Side-chain changes in a minibinder against bacterial peptide deformylase

The target was bacterial peptide deformylase, the enzyme that removes the formyl group from the first methionine of newly made proteins.

Target sequence: MAVRDVLLSGDPRLRQPSRAVPPSQFGGEVLFALVQDLRDTMAACDGAGLAAPQIGVPLRVVVFGISRNPRYPQAAPIAETVLVNPEVTPLDPELEAGEEGCLSVPGLRAAVPRWRRVRYAAFTPSGEPVVREVEGFHARVVQHECDHLAGILFTDRLG

The site had two adjoining parts. One was a loop and helical stretch around target Pro22 to Phe26. The other was a surface of strands, where nonpolar Ala121, Phe123, Pro129 and Val131 lay alongside charged Glu87, Arg119 and Glu128. The binder was a helical protein of 82 residues.

Starting sequence: GGGGTPAEFRRLLRDYRRAARAWVRAVRAFARKARELGASDEELERYAERVRRLRREAKRHWQKLVDRFPESAAELAWEVLD

Backbone model:
Amino acid sequence: MAVRDVLLSGDPRLRQPSRAVPPSQFGGEVLFALVQDLRDTMAACDGAGLAAPQIGVPLRVVVFGISRNPRYPQAAPIAETVLVNPEVTPLDPELEAGEEGCLSVPGLRAAVPRWRRVRYAAFTPSGEPVVREVEGFHARVVQHECDHLAGILFTDRLG
Amino acid sequence: GGGGTPAEFRRLLRDYRRAARAWVRAVRAFARKARELGASDEELERYAERVRRLRREAKRHWQKLVDRFPESAAELAWEVLD
Repeated sequence: MAVRDVLLSGDPRLRQPSRAVPPSQFGGEVLFALVQDLRDTMAACDGAGLAAPQIGVPLRVVVFGISRNPRYPQAAPIAETVLVNPEVTPLDPELEAGEEGCLSVPGLRAAVPRWRRVRYAAFTPSGEPVVREVEGFHARVVQHECDHLAGILFTDRLG
Repeated sequence: GGGGTPAEFRRLLRDYRRAARAWVRAVRAFARKARELGASDEELERYAERVRRLRREAKRHWQKLVDRFPESAAELAWEVLD
């Protein structure tokens, strides 16, 4: 377990699509170590979320969660969540603009339109399927982190 | 250790591969269903339960193989078929 360097905008690894974690690795030591590195790194950087490609690992794994984060003082709490191979689907056409920043783009915050309500389907690191409908800031966070898995930064989505 | 025969090994390996392939197909079916805008929570949960069941079945068959043929199982990767 370790705090990892977070890649910054301009690094080409942030632009590559991440690969799915093969189901044979669910519950495995390598996947658990990656998840712990993501947790440690997110905590050390006081982030609301982190995706594996941001620490140079091109796998479809994200971590997010917020209970007391000064960058988002009005955000409702989100329990710490780890998603493996997430799929995000908008549940209605409504978009909401909201302020975002990114550990890979330090010093920049901007309003980004996101789907107001989404469903995500994924697996836990142990291989348990997860399905959840979320809205508002929670929906924004999961969309932000999952964009990293497609090589998309929030700056790509500014108006 | 384990004291099984070559015929027993082939049978256990076939059983494991069949169960593992069924589990992988269920994983893919769950992912496809999750992307459908009209899918209900009840439908998705049924697919999720199938994934859980088939994973348990695949792990059970894997454990039989490991218990009876530990050296041969150590040489095998956990297989994921398309």

All structures were modeled, and the effects on binding were computed estimates, untested by experiment. Each step was compared with the baseline, meaning the best design up to that point.

1. The first change was histidine in place of Ala31, a residue in the binder's first helix with no lasting target contact. The result was a far better predicted binder and became the baseline. His31 hydrogen-bonded to the backbone of target Asn85 and Ala121 and lay against Glu87 and Ala121. The pose shifted, bringing binder Tyr16, Ala20 and Leu37 onto target Ser24, Pro23 and Leu91, respectively, while binder Arg35 lost its salt bridge to target Glu87. The imidazole ring, able to both donate and accept hydrogen bonds, probably anchored the helix to backbone groups beyond alanine's reach.

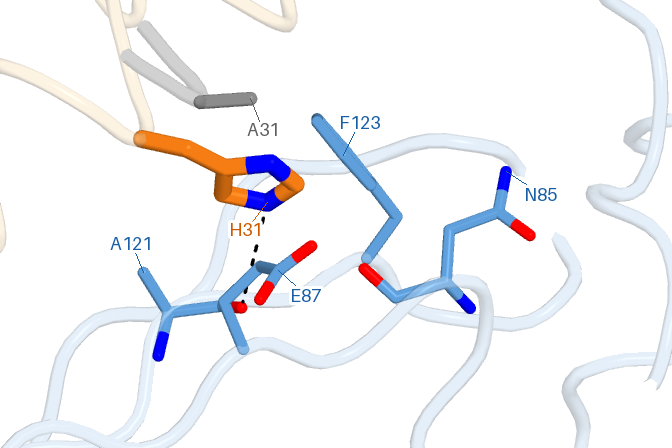
Histidine (orange) in place of binder Ala31 (gray), with target Asn85, Glu87, Ala121 and Phe123 in blue. These views use one predicted model apiece and draw its polar contacts as dashes; only those that persist from model to model count as bonds in the text.

2. Leucine went in place of Trp78, in the binder's C-terminal loop, where the indole had rested against target Val21, Pro22, Gln25, Val30 and Leu59. This made a far poorer predicted binder, and tryptophan stayed. Leu78 found no steady partner, and binder Tyr16 and Ala20 came away from target Ser24 and Pro23. Although nonpolar, leucine was probably too small to span this broad, mostly hydrophobic patch.

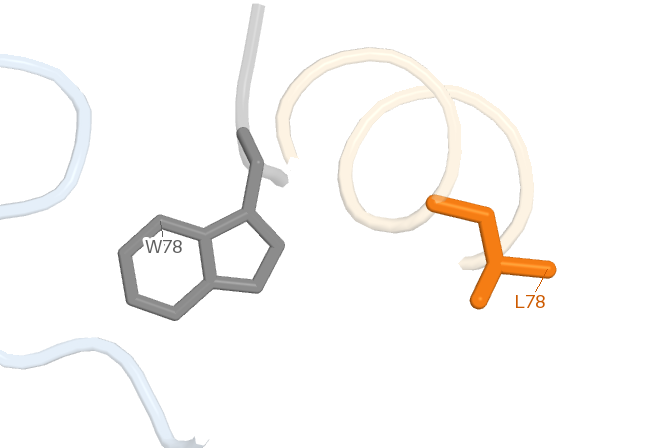
Leucine in place of binder Trp78, with the old binder laid onto the new pose and no target residue near enough to draw.

3. In the binder's second helix, histidine was tried in place of Trp62, which had touched target Ser24. The variant was a poorer predicted binder and was set aside. His62 made no persistent contact, binder Tyr16 also left Ser24, and binder His31 lost its hydrogen bond to target Ala121. The smaller, more polar ring may have failed to support this end of the interface.

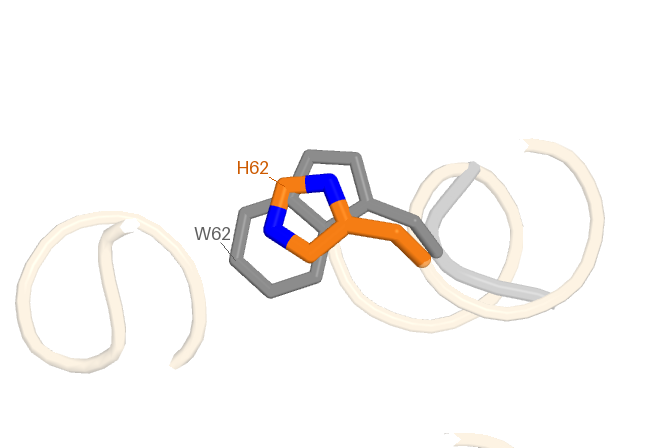
Histidine in place of binder Trp62, with the old binder superimposed on the new pose and no target residue within drawing range.

4. This step put aspartate in place of Glu79, a binder loop residue that only grazed target Pro22. A far poorer predicted binder resulted, so the baseline stood. Asp79 had no stable contact, and packing was lost elsewhere, including that of binder Arg55 against target Phe26. With the charge conserved, side-chain length or loop geometry may have mattered, but so faint an original contact did not explain the size of the drop.

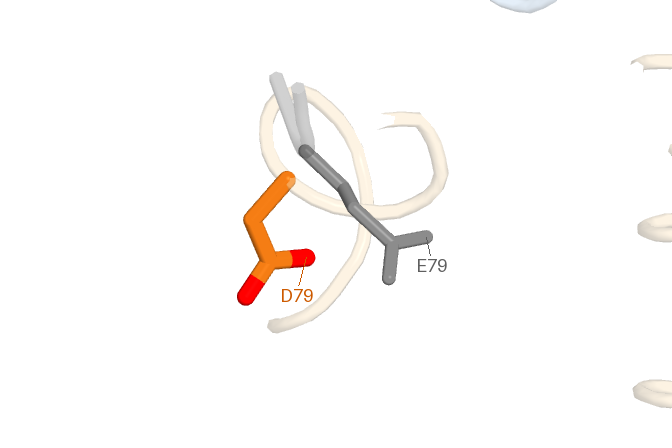
Aspartate in place of binder Glu79, with no target residue close enough to show.

5. Serine was placed in the binder's second helix in place of Arg55, which had lain along target Phe26 and Gly127 and hydrogen-bonded to the Gly127 backbone. The design was a poorer predicted binder and was not kept. Ser55 held no steady contact, and nearby binder Lys59 let go of target Ser24. Arginine probably suited the position because its long stem could cover an aromatic ring while its tip reached a backbone carbonyl.

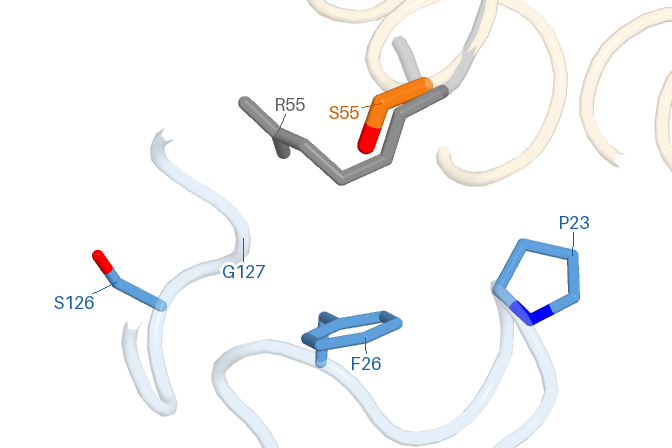
Serine in place of binder Arg55, with target Pro23, Phe26, Ser126 and Gly127.

6. Next came phenylalanine in place of Ala77, in the binder's third helix, whose backbone had hydrogen-bonded to target Ser24 and Gln25. It was about as good a predicted binder as the baseline, which was retained. Phe77 kept only the bond to Gln25 but added packing against Gln25 and Val30, while binder Trp78 lost touch with target Val21. The gains and losses appeared to cancel.

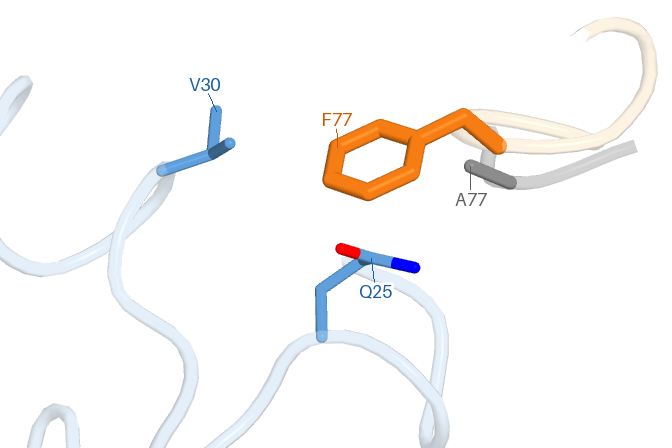
Phenylalanine in place of binder Ala77, with target Gln25 and Val30.

7. Methionine went in place of Ala20, which sat in the binder's first helix against target Pro23. This gave a better predicted binder, and Met20 joined His31 in the baseline. Met20 still met Pro23. Elsewhere, binder Val80 gained contact with target Pro22, while binder Phe30 and Leu81 left target Pro129 and Pro23, respectively. The longer, flexible side chain probably covered the proline ring more fully than a methyl group could.

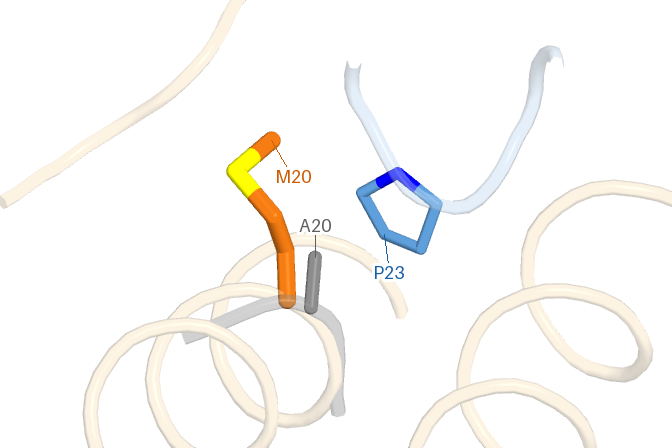
Methionine in place of binder Ala20, with target Pro23.

8. The change here was glycine in place of binder Ala77, with its backbone hydrogen bonds to target Ser24 and Gln25. The outcome was a far poorer predicted binder, and alanine remained. Gly77 kept only the bond to Ser24, and binder Tyr16 lost its packing on that serine. Since phenylalanine had also given up a hydrogen bond without net harm, the likelier cause was that glycine's flexibility loosened the helix just ahead of Trp78.

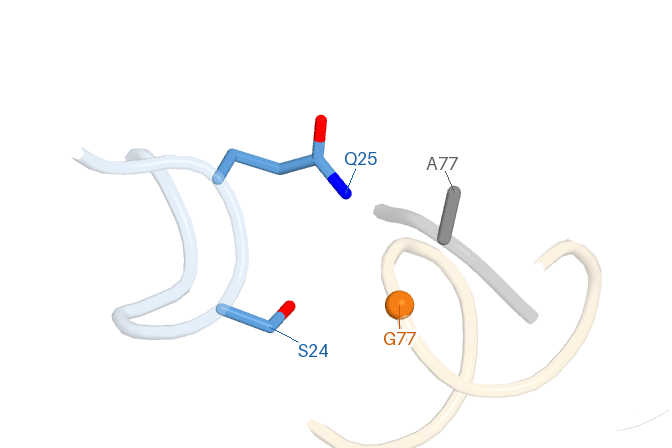
Glycine in place of binder Ala77, with target Ser24 and Gln25.

9. Alanine was tried in place of Val27, a first-helix binder residue that leaned on target Phe123. It proved a poorer predicted binder and was dropped. Ala27 still reached Phe123, but binder Tyr16, Trp23 and Arg35 lost their respective contacts with target Ser24, Pro22 and Thr89. A lone methyl group probably buried less of the aromatic ring and let the helix settle differently.

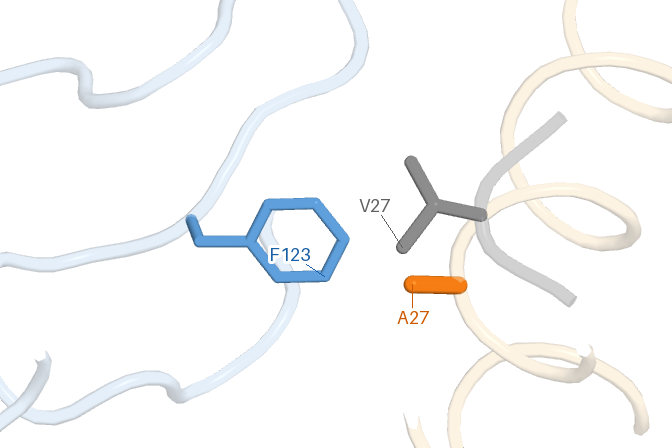
Alanine in place of binder Val27, with target Phe123.

10. Lysine in place of Glu79 reversed the charge at the binder position that brushed target Pro22. The variant came out a far poorer predicted binder, leaving the baseline unchanged. Lys79 had no lasting partner, and binder Trp23 and Phe30 parted from target Pro22 and Val131, respectively. Taken with the aspartate result, this suggested that glutamate's length and charge might both matter, although the contacts did not show why.

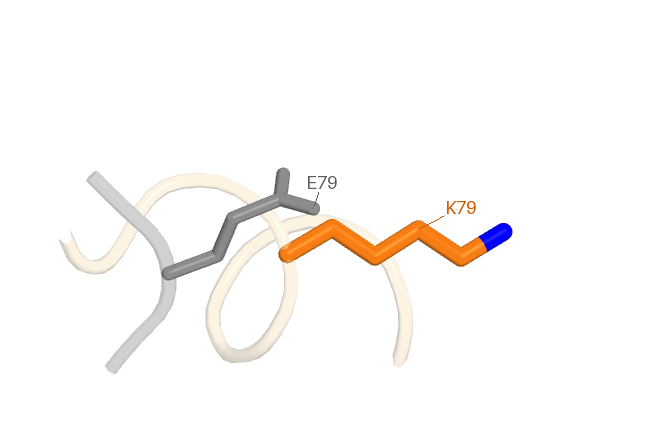
Lysine in place of binder Glu79, with no target residue near enough to appear.

11. This step put methionine in place of binder Val27, the neighbor of target Phe123. Neither a clearly better nor a clearly poorer predicted binder emerged, so valine stayed. Met27 touched target Pro23 and Phe26 as well as Phe123, but binder Tyr16, Trp23 and Arg35 lost the same contacts as with alanine. The added nonpolar reach may have made up for those losses, as alanine could not.

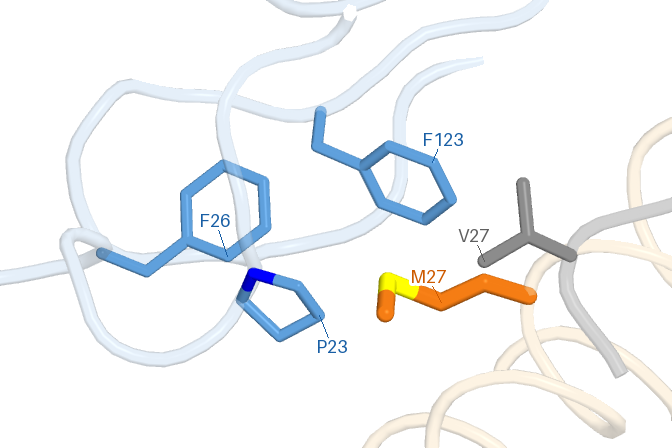
Methionine in place of binder Val27, with target Pro23, Phe26 and Phe123.

12. Glutamate went in place of Phe30, which projected from the binder's first helix onto target Ala121, Phe123 and Val131. This was a far poorer predicted binder and was discarded. The variant could not be placed reliably on the target, so no new contacts could be assigned. The change probably removed a central hydrophobic anchor and set a charge against a surface unable to compensate for its lost water.

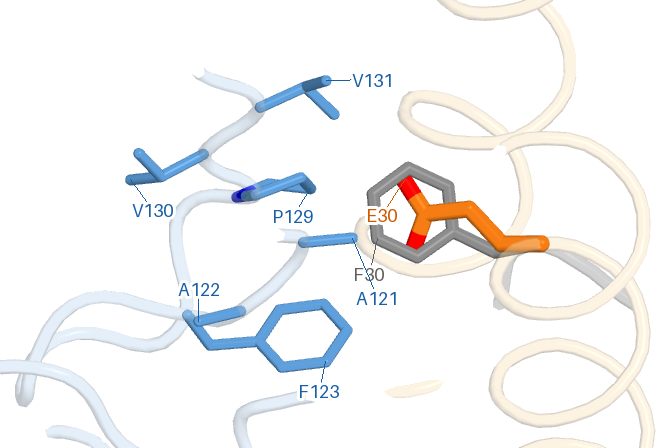
Glutamate in place of binder Phe30, with the variant laid onto the earlier pose beside target Ala121, Phe123, Pro129, Val131 and their neighbors.

13. In the loop after the binder's first helix, lysine was tried in place of Glu36, whose backbone had hydrogen-bonded to target Arg119. The change produced a far poorer predicted binder and was not carried forward. Lys36 preserved that bond, but binder Tyr16, Trp23 and Ala58 lost contacts along target Pro22 to Ser24. A positive charge near Arg119 may have been unfavorable, though no direct side-chain contact confirmed this.

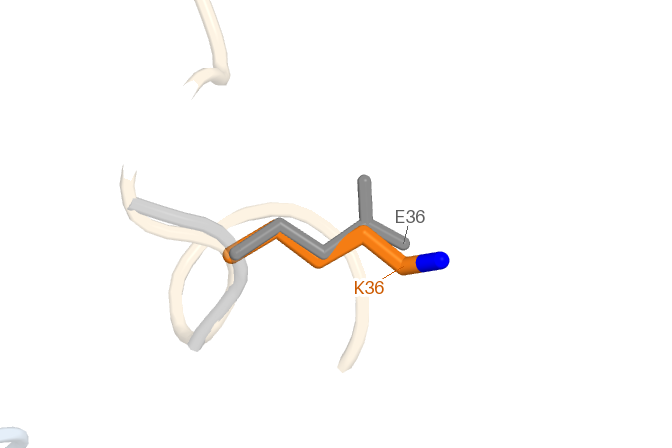
Lysine in place of binder Glu36, with no target residue close enough to draw.

14. Leucine in place of binder Trp78 was tried again, now alongside Met20, with the indole still covering target Val21, Pro22, Gln25, Val30 and Leu59. Once more it was a far poorer predicted binder, and the baseline held. Leu78 made no steady contact, and binder Lys59 lost its packing on target Ser24, as Ala77 did its hydrogen bond. Met20 evidently could not compensate for the missing ring.

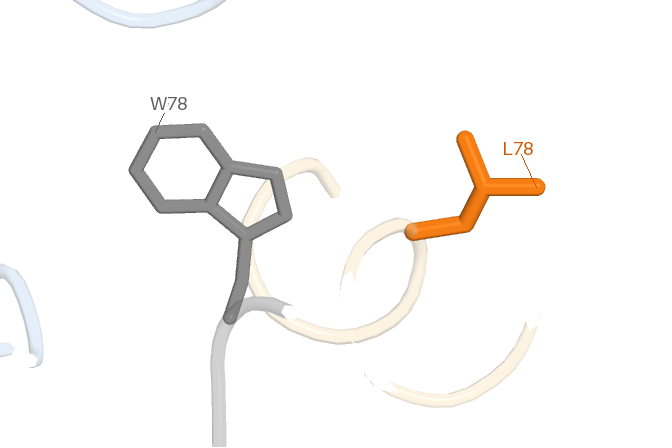
Leucine in place of binder Trp78, with the old binder overlaid on the new pose and no target residue in drawing range.

15. Tyrosine went in place of Arg35, at the end of the binder's first helix, where arginine had rested on target Thr89. A far poorer predicted binder followed, and arginine was kept. Tyr35 still touched Thr89, but binder His31 and Arg55 lost their hydrogen bonds to the backbone of target Asn85 and Gly127, respectively. The rigid ring, or the loss of charge, may have nudged the binder out of register.

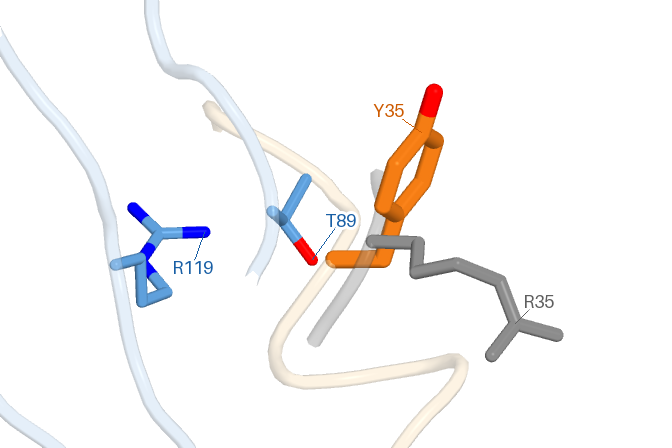
Tyrosine in place of binder Arg35, with target Thr89 and Arg119.

The best design overall came from step 7, with histidine in place of Ala31 and methionine in place of Ala20. It was a far better predicted binder than the start, and its interface was modeled with confidence.

Final sequence: GGGGTPAEFRRLLRDYRRAMRAWVRAVRAFHRKARELGASDEELERYAERVRRLRREAKRHWQKLVDRFPESAAELAWEVLD

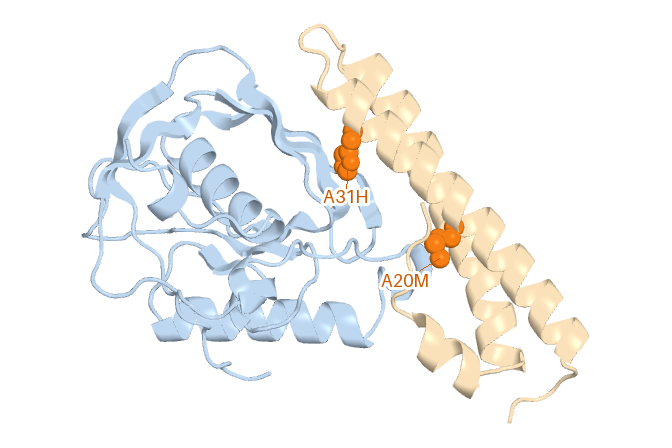
The whole final complex, with the target in pale blue, the binder in pale orange, and binder Met20 and His31 as orange spheres.

The predictions favored a binder that held both parts of the site. On the strands, they favored binder Phe30 over target Ala121, Phe123 and Val131, a nonpolar residue of at least valine's size at position 27, and His31 for bonding to the target backbone. Around the target's prolines, they favored a long nonpolar side chain at binder position 20, broad aromatic rings at 62 and 78, and the reach of Arg55 between target Phe26 and Gly127. Binder Arg35, Glu36 and Glu79 were best left alone, for less clear reasons. Extra bulk at binder positions 27 and 77 brought no net predicted gain. The predictions disfavored shrinking the large contact residues, putting glycine at 77, or facing the hydrophobic strand patch with a carboxylate.